Nanobody edits against beta-microseminoprotein

The binder covers a surface of baboon (Papio anubis) beta-microseminoprotein made mostly of beta strands and neighbouring loops, where hydrophobic side chains and cysteines lie among polar and charged residues. The binder is a nanobody (VHH) of 119 residues.

Target sequence: SCSFMPNERFPGDSTRECTDLKGNKHPINSKWQTDNCEACTCYETEIICCTLIATPVGYDKNKCQRIFKKEECKYIVVEKKNPKKTCPIDQWIL

Starting nanobody: QVQLQESGGGLVQPGGSLRLSCAASGFTFDFYIDWWVRQAPEKGLEWVSTIWNGNGNEYYKDSVKGRFTVSRDNAKNTLYLQMNSLKPEDAAQYYCARKDIFSREPPYRGQGTQVTVSS

Backbone model:
Amino acid sequence: SCSFMPNERFPGDSTRECTDLKGNKHPINSKWQTDNCEACTCYETEIICCTLIATPVGYDKNKCQRIFKKEECKYIVVEKKNPKKTCPIDQWIL
Amino acid sequence: QVQLQESGGGLVQPGGSLRLSCAASGFTFDFYIDWWVRQAPEKGLEWVSTIWNGNGNEYYKDSVKGRFTVSRDNAKNTLYLQMNSLKPEDAAQYYCARKDIFSREPPYRGQGTQVTVSS
Repeated sequence: SCSFMPNERFPGDSTRECTDLKGNKHPINSKWQTDNCEACTCYETEIICCTLIATPVGYDKNKCQRIFKKEECKYIVVEKKNPKKTCPIDQWIL
Repeated sequence: QVQLQESGGGLVQPGGSLRLSCAASGFTFDFYIDWWVRQAPEKGLEWVSTIWNGNGNEYYKDSVKGRFTVSRDNAKNTLYLQMNSLKPEDAAQYYCARKDIFSREPPYRGQGTQVTVSS
């Protein structure tokens, strides 16, 4: 999924760039990744950020749990009783 | 003009291996989701594997885990699917697909390459 944020610039601002929520500057048409596992791009009127995380949804929710690995921007699905054992996944939301 | 072109299909015996290639050209974006889907006769499209161009994460349909490996060569702008321990149920037309994650347009898909597994 993606979110959209206005690219607000002051009148007379000749720089062609976006400022993200942390204050970092990004040129128009540039692309970057955030610490929140998102890929972002800067356009004239908006910043678009989209998730880099695939979400597993097709698994046995009674016997299994999903665990988020932030360093890899990735879920794994493991047995609740034995977290070293992975579970089958037959559907993902990308 | 953008293009995805698959190759590397063929006839193989059960237990054999094939490597499919998907050459991409004309794409100007840095962040893609690339994937392989397949279609056997009289069946719908079935997802096989996905690779995320931004972080390299790989995802597999359970029935191919451990046998298939998705990868890419950024210098050649080519996506690969290494298929080992092939089974008759893997026989299908294989397509690669690519979506620019920032676009609302539908994914691009190649024309496919046929994989046949003799029994």

Every structure here, and every rise, fall or lack of change in binding, is computed rather than measured. Each round edits the baseline, the best design so far. Numbering runs sequentially along each chain and follows no antibody scheme.

1. Assume Phe102Arg is introduced in the binder's CDR3. Is binding predicted to drop? Prediction: Yes, it drops, and the starting design remains the baseline. An aromatic ring gives way to a flexible, positively charged side chain. Neither the starting design nor this variant can be placed reliably on the target, so no contact explains the loss.

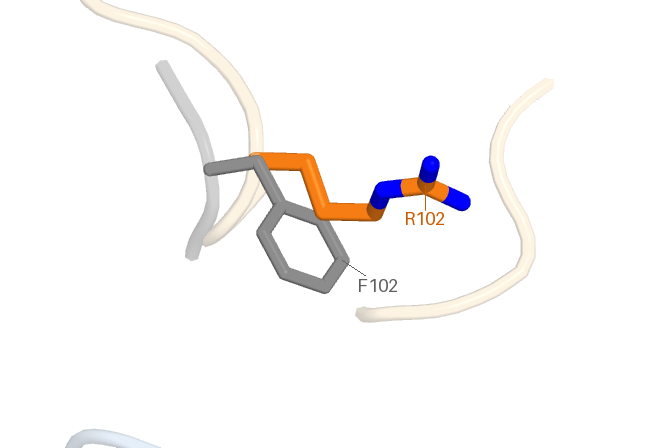
Phe102Arg, with the old binder laid onto the new pose, the old side chain gray and the new one orange; target residues, blue in close-ups, are too distant to be drawn. Only one of the repeated predictions is pictured each time, with dashes for its possible hydrogen bonds; the text follows the consensus of the predictions, so the two can differ.

2. Does Trp52Tyr, in CDR2, cost anything in binding? Prediction: Yes, some binding is lost, and the edit is dropped. Tyrosine keeps the position aromatic, with a smaller ring and a polar hydroxyl. The pose is uncertain before and after, leaving the cause open.

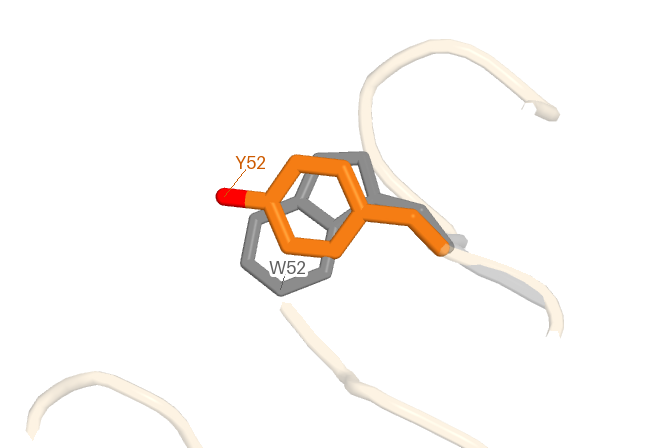
Trp52Tyr, with the old binder laid onto the new pose and no target residue near enough to draw.

3. Does Tyr59Val, in CDR2, weaken or strengthen binding? Prediction: Neither; it is about steady, and the baseline keeps Tyr59. Valine is much smaller, but without a dependable pose for either design, the tie says little about what the ring could contribute to a settled interface.

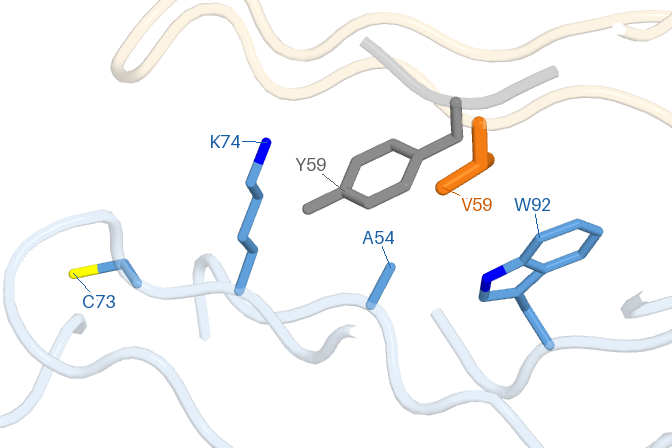
Tyr59Val, with target residues Ala54, Cys73, Lys74 and Trp92.

4. What are Trp52Val and Asn57Glu, both in CDR2, likely to do to binding? Prediction: Likely diminish it, so neither is kept. One removes a large aromatic surface and the other adds a negative charge. Their effects cannot be separated, and the binder's placement remains unresolved.

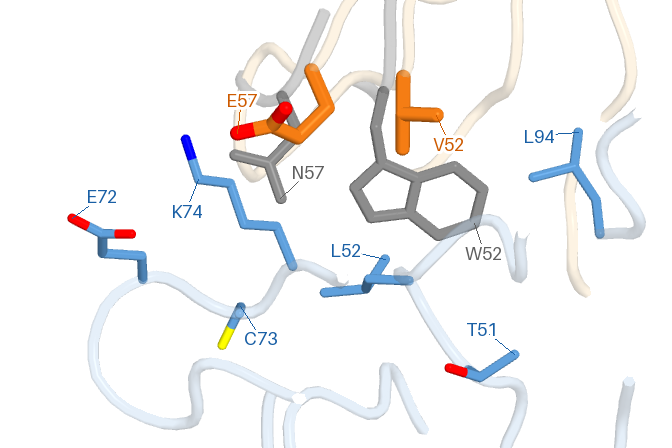
Trp52Val and Asn57Glu, with target residues Thr51, Leu52, Glu72, Cys73, Lys74 and Leu94.

5. Suppose Phe31Ile is made in CDR1. Is binding expected to fall? Prediction: Yes, it falls, and Phe31 stays. Both side chains are hydrophobic, which suggests that size or flatness matters here, although there are no trustworthy contacts to check this against.

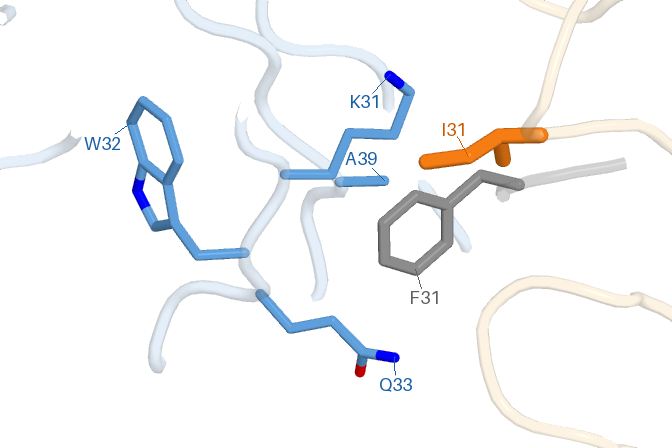
Phe31Ile, with target residues Lys31, Trp32, Gln33 and Ala39.

6. Does Arg104Tyr, in CDR3, carry a cost in binding? Prediction: Yes, binding weakens, and Arg104 is retained. The edit trades a positive charge for a neutral aromatic ring. Neither version docks convincingly, so the loss cannot be traced to a target residue.

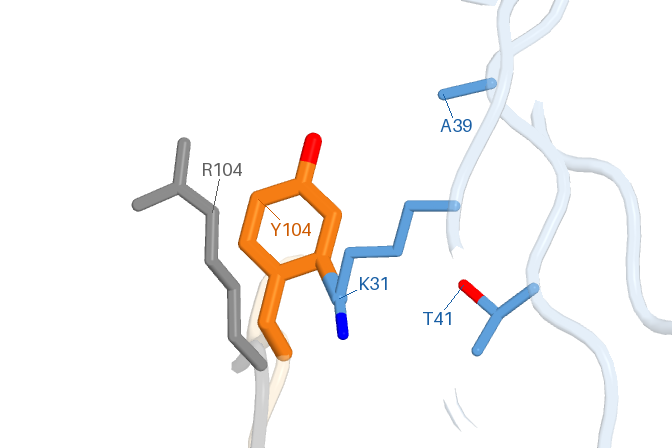
Arg104Tyr, with the old binder laid onto the new pose, beside target residues Lys31, Ala39 and Thr41.

7. Does Phe102Tyr, in CDR3, weaken or strengthen binding? Prediction: It weakens it, and the baseline is unchanged. The only addition is a hydroxyl at the tip of the ring. Such a group can be costly to bury without a partner, but the poses are too uncertain to show whether that applies.

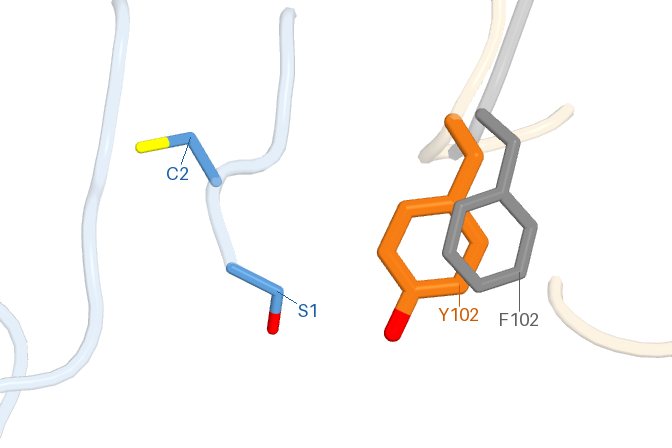
Phe102Tyr, with the old binder laid onto the new pose, beside target residues Ser1 and Cys2.

8. What are Asn53Ser and Gly54Phe, both in CDR2, likely to do to binding? Prediction: Likely enhance it, and both enter the baseline. The binder, until now without a clear placement, takes up a defined pose. Its Phe54 rests against target Leu52, while its Ser53 makes no lasting contact. A hydrophobic side chain where glycine offers none may help anchor the loop, but serine could also alter the loop's shape, so the credit belongs to the pair.

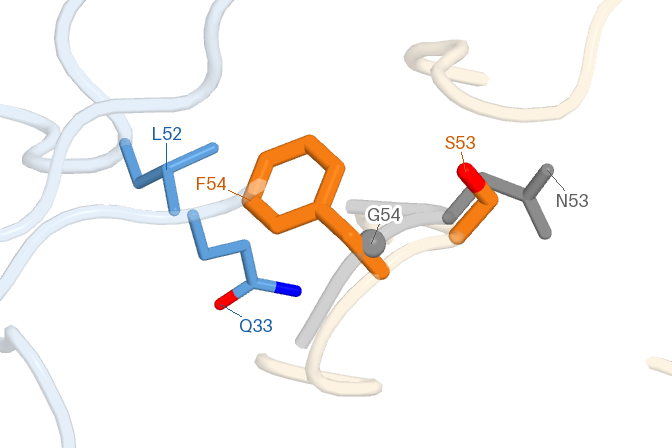
Asn53Ser and Gly54Phe, with target residues Gln33 and Leu52.

9. Assume Phe102Thr is introduced in CDR3. Is binding predicted to drop? Prediction: No, it stays about level, and the baseline keeps Phe102. The ring lies across target Lys31, Ala39, Cys40, Thr41, Ile48 and Cys50. Threonine still packs against most of that patch, but meets Lys31 and Thr41 through hydrogen bonds and adds a backbone hydrogen bond to target Tyr43. Contacts in CDR1 and CDR2 also shift. The polar bonds plausibly make up for the missing ring.

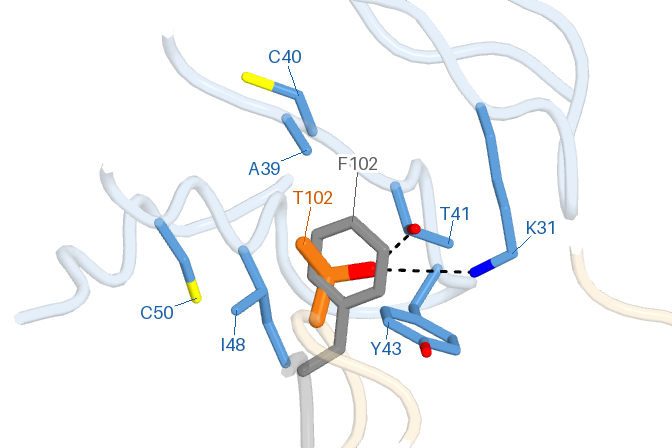
Phe102Thr, with target residues Lys31, Ala39, Cys40, Thr41, Tyr43, Ile48 and Cys50.

10. Does Phe54Val, in CDR2, cost anything in binding? Prediction: No, it gains binding, and Val54 is carried forward. Phenylalanine touches target Leu52, whereas valine sits against both Leu52 and Gln33. Elsewhere, binder Trp52 loses its contact with target Ala54. A compact, branched side chain seems to fit this spot better than a bulky ring.

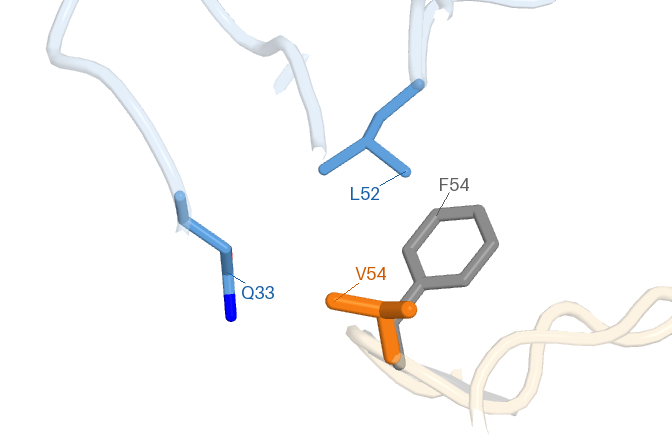
Phe54Val, with target residues Gln33 and Leu52.

11. Do Phe31Ile in CDR1 and Phe102Lys in CDR3 together weaken or strengthen binding? Prediction: They weaken it greatly, and both are discarded. In the baseline, both rings press on target Lys31 and Ala39, with Phe102 extending over the adjoining strand surface. After the edits, there is no longer a reliable pose. Lost packing and a positive charge near target Lys31 are plausible causes, though the share of each edit is unknown.

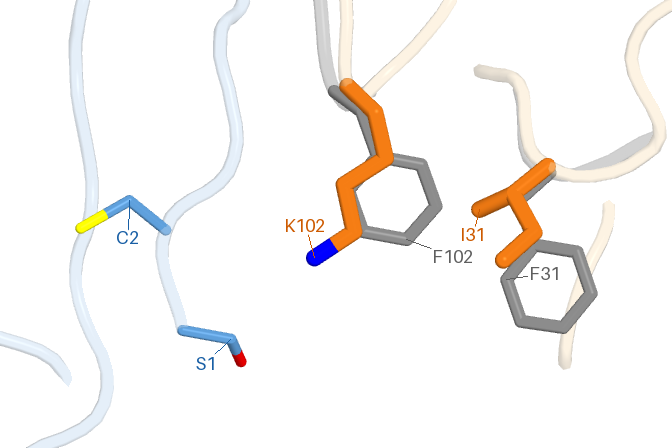
Phe31Ile and Phe102Lys, with the old binder laid onto the new pose, beside target residues Ser1 and Cys2.

12. What is Glu58Thr, in CDR2, likely to do to binding? Prediction: Likely nothing, so Glu58 stays. Either residue forms a backbone hydrogen bond to target Lys74, which may be why the side chain matters little. Binder Asp62 gains a contact with target Ile89, and binder Arg104 a salt bridge with target Glu46, without a clear computed benefit.

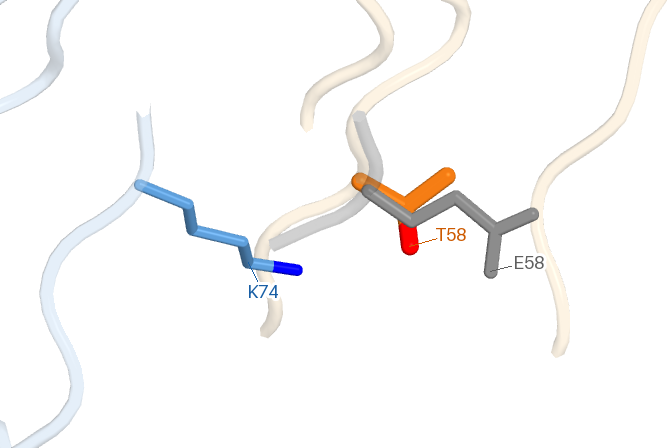
Glu58Thr, with target residue Lys74.

13. Suppose Trp52Glu is made in CDR2. Is binding expected to fall? Prediction: Yes, it falls steeply, and the edit is rejected. Tryptophan lies against target Thr51, Leu52 and Leu94. Glutamate instead touches target Ile53 and hydrogen-bonds to the backbone of target Ala54. Some packing appears elsewhere, but CDR2 loses its contact with target Gln33 and its hydrogen bonds to target Glu72 and Lys74. A charge on this largely hydrophobic patch probably unsettles the loop.

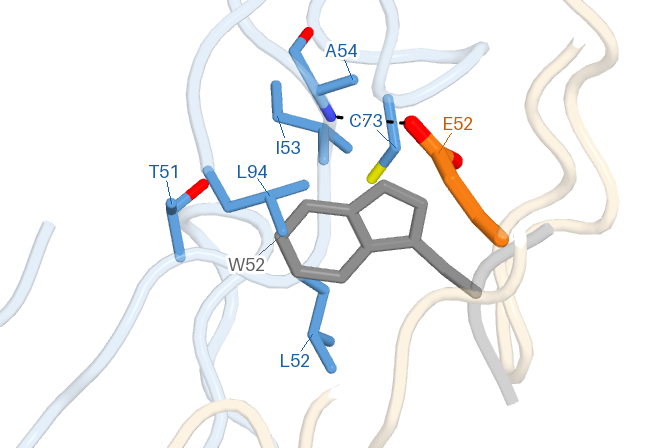
Trp52Glu, with target residues Thr51, Leu52, Ile53, Ala54, Cys73 and Leu94.

14. Does Trp52Phe, in CDR2, carry a cost in binding? Prediction: No, binding improves, and Phe52 joins the baseline. The smaller ring keeps target Leu52 and Leu94 while giving up Thr51, and binder Ile101 now reaches target Cys50. A wholly nonpolar ring may suit the leucines best. That would fit the poorer results with tyrosine, glutamate and valine, although tyrosine and valine are tested only on the starting design, and valine only alongside another edit.

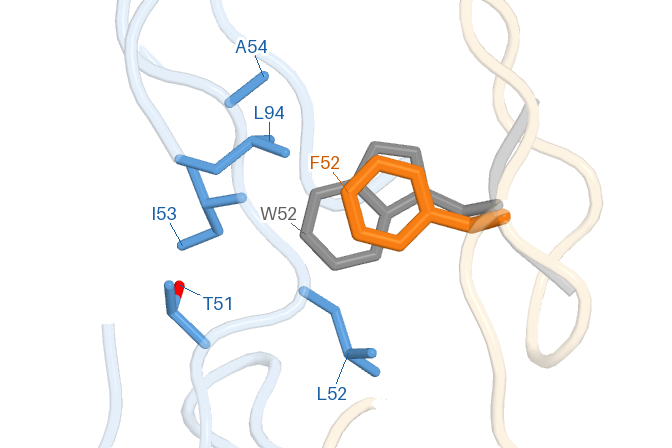
Trp52Phe, with target residues Thr51, Leu52, Ile53, Ala54 and Leu94.

15. Do Phe31Tyr in CDR1 and Phe102Leu in CDR3 together weaken or strengthen binding? Prediction: They weaken it sharply, and neither is kept. Tyr31 retains the contacts with target Lys31 and Ala39 and adds Gln33, while Leu102 covers the old patch except for target Ile48. Binder Asp30 loses its salt bridge with target Lys31, binder Glu58 its backbone bond to target Lys74, and binder Ile101 its contact with target Cys50. New packing on target Ala54 and Leu94 apparently fails to compensate. The interface seems to shift, but neither edit can be singled out.

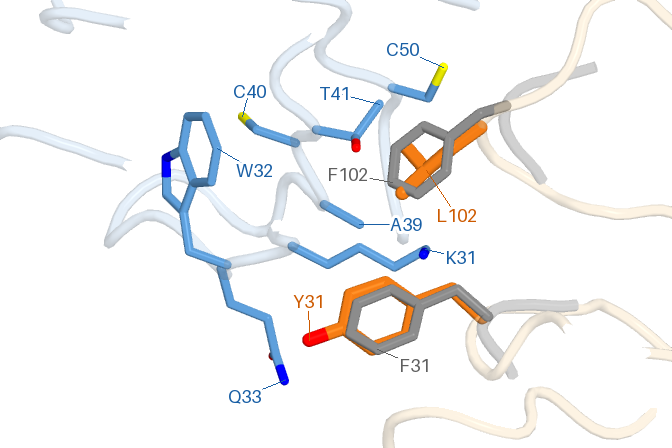
Phe31Tyr and Phe102Leu, with target residues Lys31, Trp32, Gln33, Ala39, Cys40, Thr41 and Cys50.

16. What is Asn57Phe, in CDR2, likely to do to binding? Prediction: Likely very little, and Asn57 remains. Asparagine hydrogen-bonds to the backbone of target Glu72, whereas phenylalanine leans on target Ile53 and Cys73. Other binder residues gain contacts with target Leu52, Ile53 and Leu94, but binder Trp47 parts from target Trp92, and binder Glu58 and Tyr59 from target Lys74. The gains and losses appear to cancel.

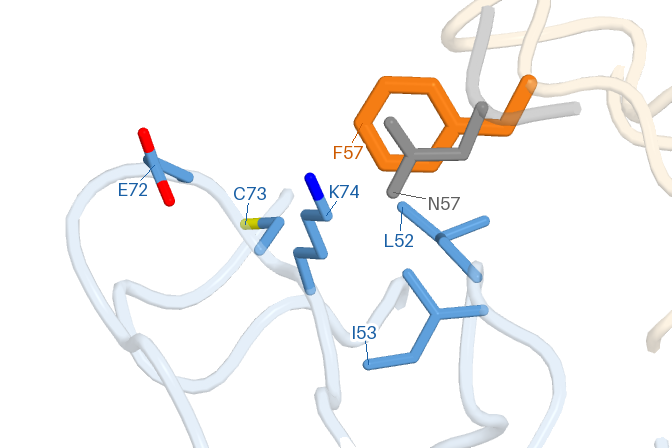
Asn57Phe, with target residues Leu52, Ile53, Glu72, Cys73 and Lys74.

17. Assume Tyr59Trp is introduced in CDR2. Is binding predicted to drop? Prediction: Yes, slightly, and Tyr59 stays. Both rings contact target Ala54, Lys74 and Trp92, so local packing does not explain the difference. Farther away, binder Asp30 loses its salt bridge with target Lys31, and binder Arg104 leaves target Phe4. The larger ring may nudge the binder enough to loosen these contacts.

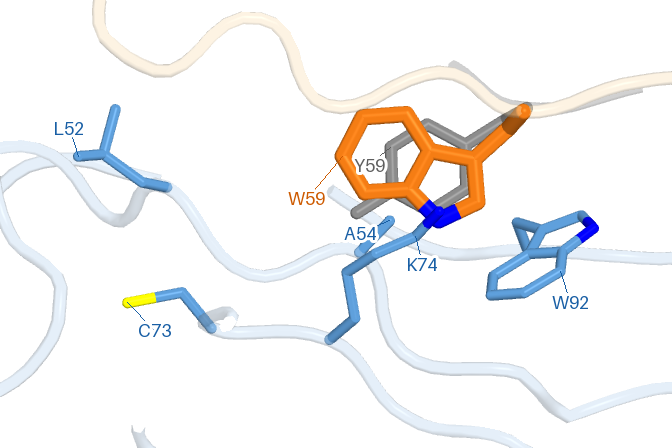
Tyr59Trp, with target residues Leu52, Ala54, Cys73, Lys74 and Trp92.

18. Does Phe31Leu, in CDR1, cost anything in binding? Prediction: Yes, binding declines, and Phe31 is kept. Leucine still touches target Lys31 but, unlike phenylalanine, misses Ala39. Binder Asp30 gains packing against that lysine, while framework residues Trp47 and Asp62 lose target Trp92 and Pro88, respectively. Together with the isoleucine result, this suggests that an aliphatic side chain cannot match the ring's reach and flat face.

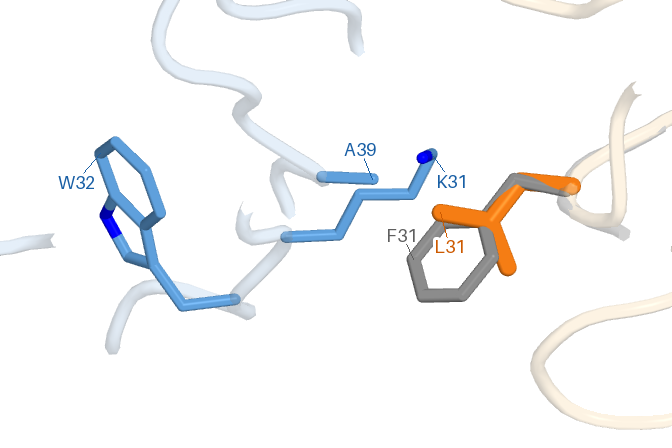
Phe31Leu, with target residues Lys31, Trp32 and Ala39.

The best design overall is the baseline from round 14, which differs from the start by Trp52Phe, Asn53Ser and Gly54Val. Its predicted binding is far better than that of the starting design, and its interface is modelled with moderate confidence.

Final nanobody: QVQLQESGGGLVQPGGSLRLSCAASGFTFDFYIDWWVRQAPEKGLEWVSTIFSVNGNEYYKDSVKGRFTVSRDNAKNTLYLQMNSLKPEDAAQYYCARKDIFSREPPYRGQGTQVTVSS

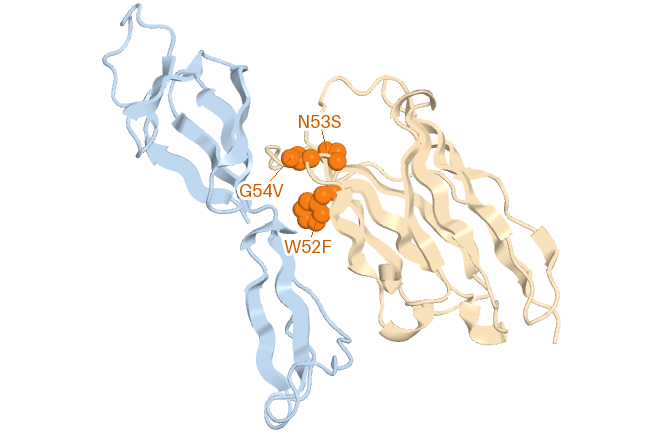
The whole final complex, with the target pale blue, the binder pale orange and the side chains changed by Trp52Phe, Asn53Ser and Gly54Val as orange spheres.

What does this target want from a binder? Around target Leu52 and Leu94, the predictions favor moderately sized hydrophobic side chains in CDR2: phenylalanine at 52 and valine at 54, accompanied by Ser53, whose own contribution is untested. Over target Lys31, Ala39 and the adjoining strands, they favor phenylalanine at binder position 31, and at 102 either phenylalanine for broad packing or threonine for packing with hydrogen bonds.

Around these patches, the modelled binder pairs its Asp30 with target Lys31, its Ile101 with target Cys50 and its Arg104 with target Phe4. Its Trp47 and Tyr59 meet target Trp92, and its Asp62 meets target Pro88. Binder positions 57 and 58 look more tolerant, accepting phenylalanine and threonine, respectively, with little predicted change.

The predictions weigh most heavily against glutamate at binder position 52 and against the paired replacements tried at 31 and 102. They also disfavor isoleucine or leucine at 31 and, slightly, tryptophan at 59. On the starting design, where the pose is uncertain, they count against tyrosine at 52, 102 or 104 and arginine at 102.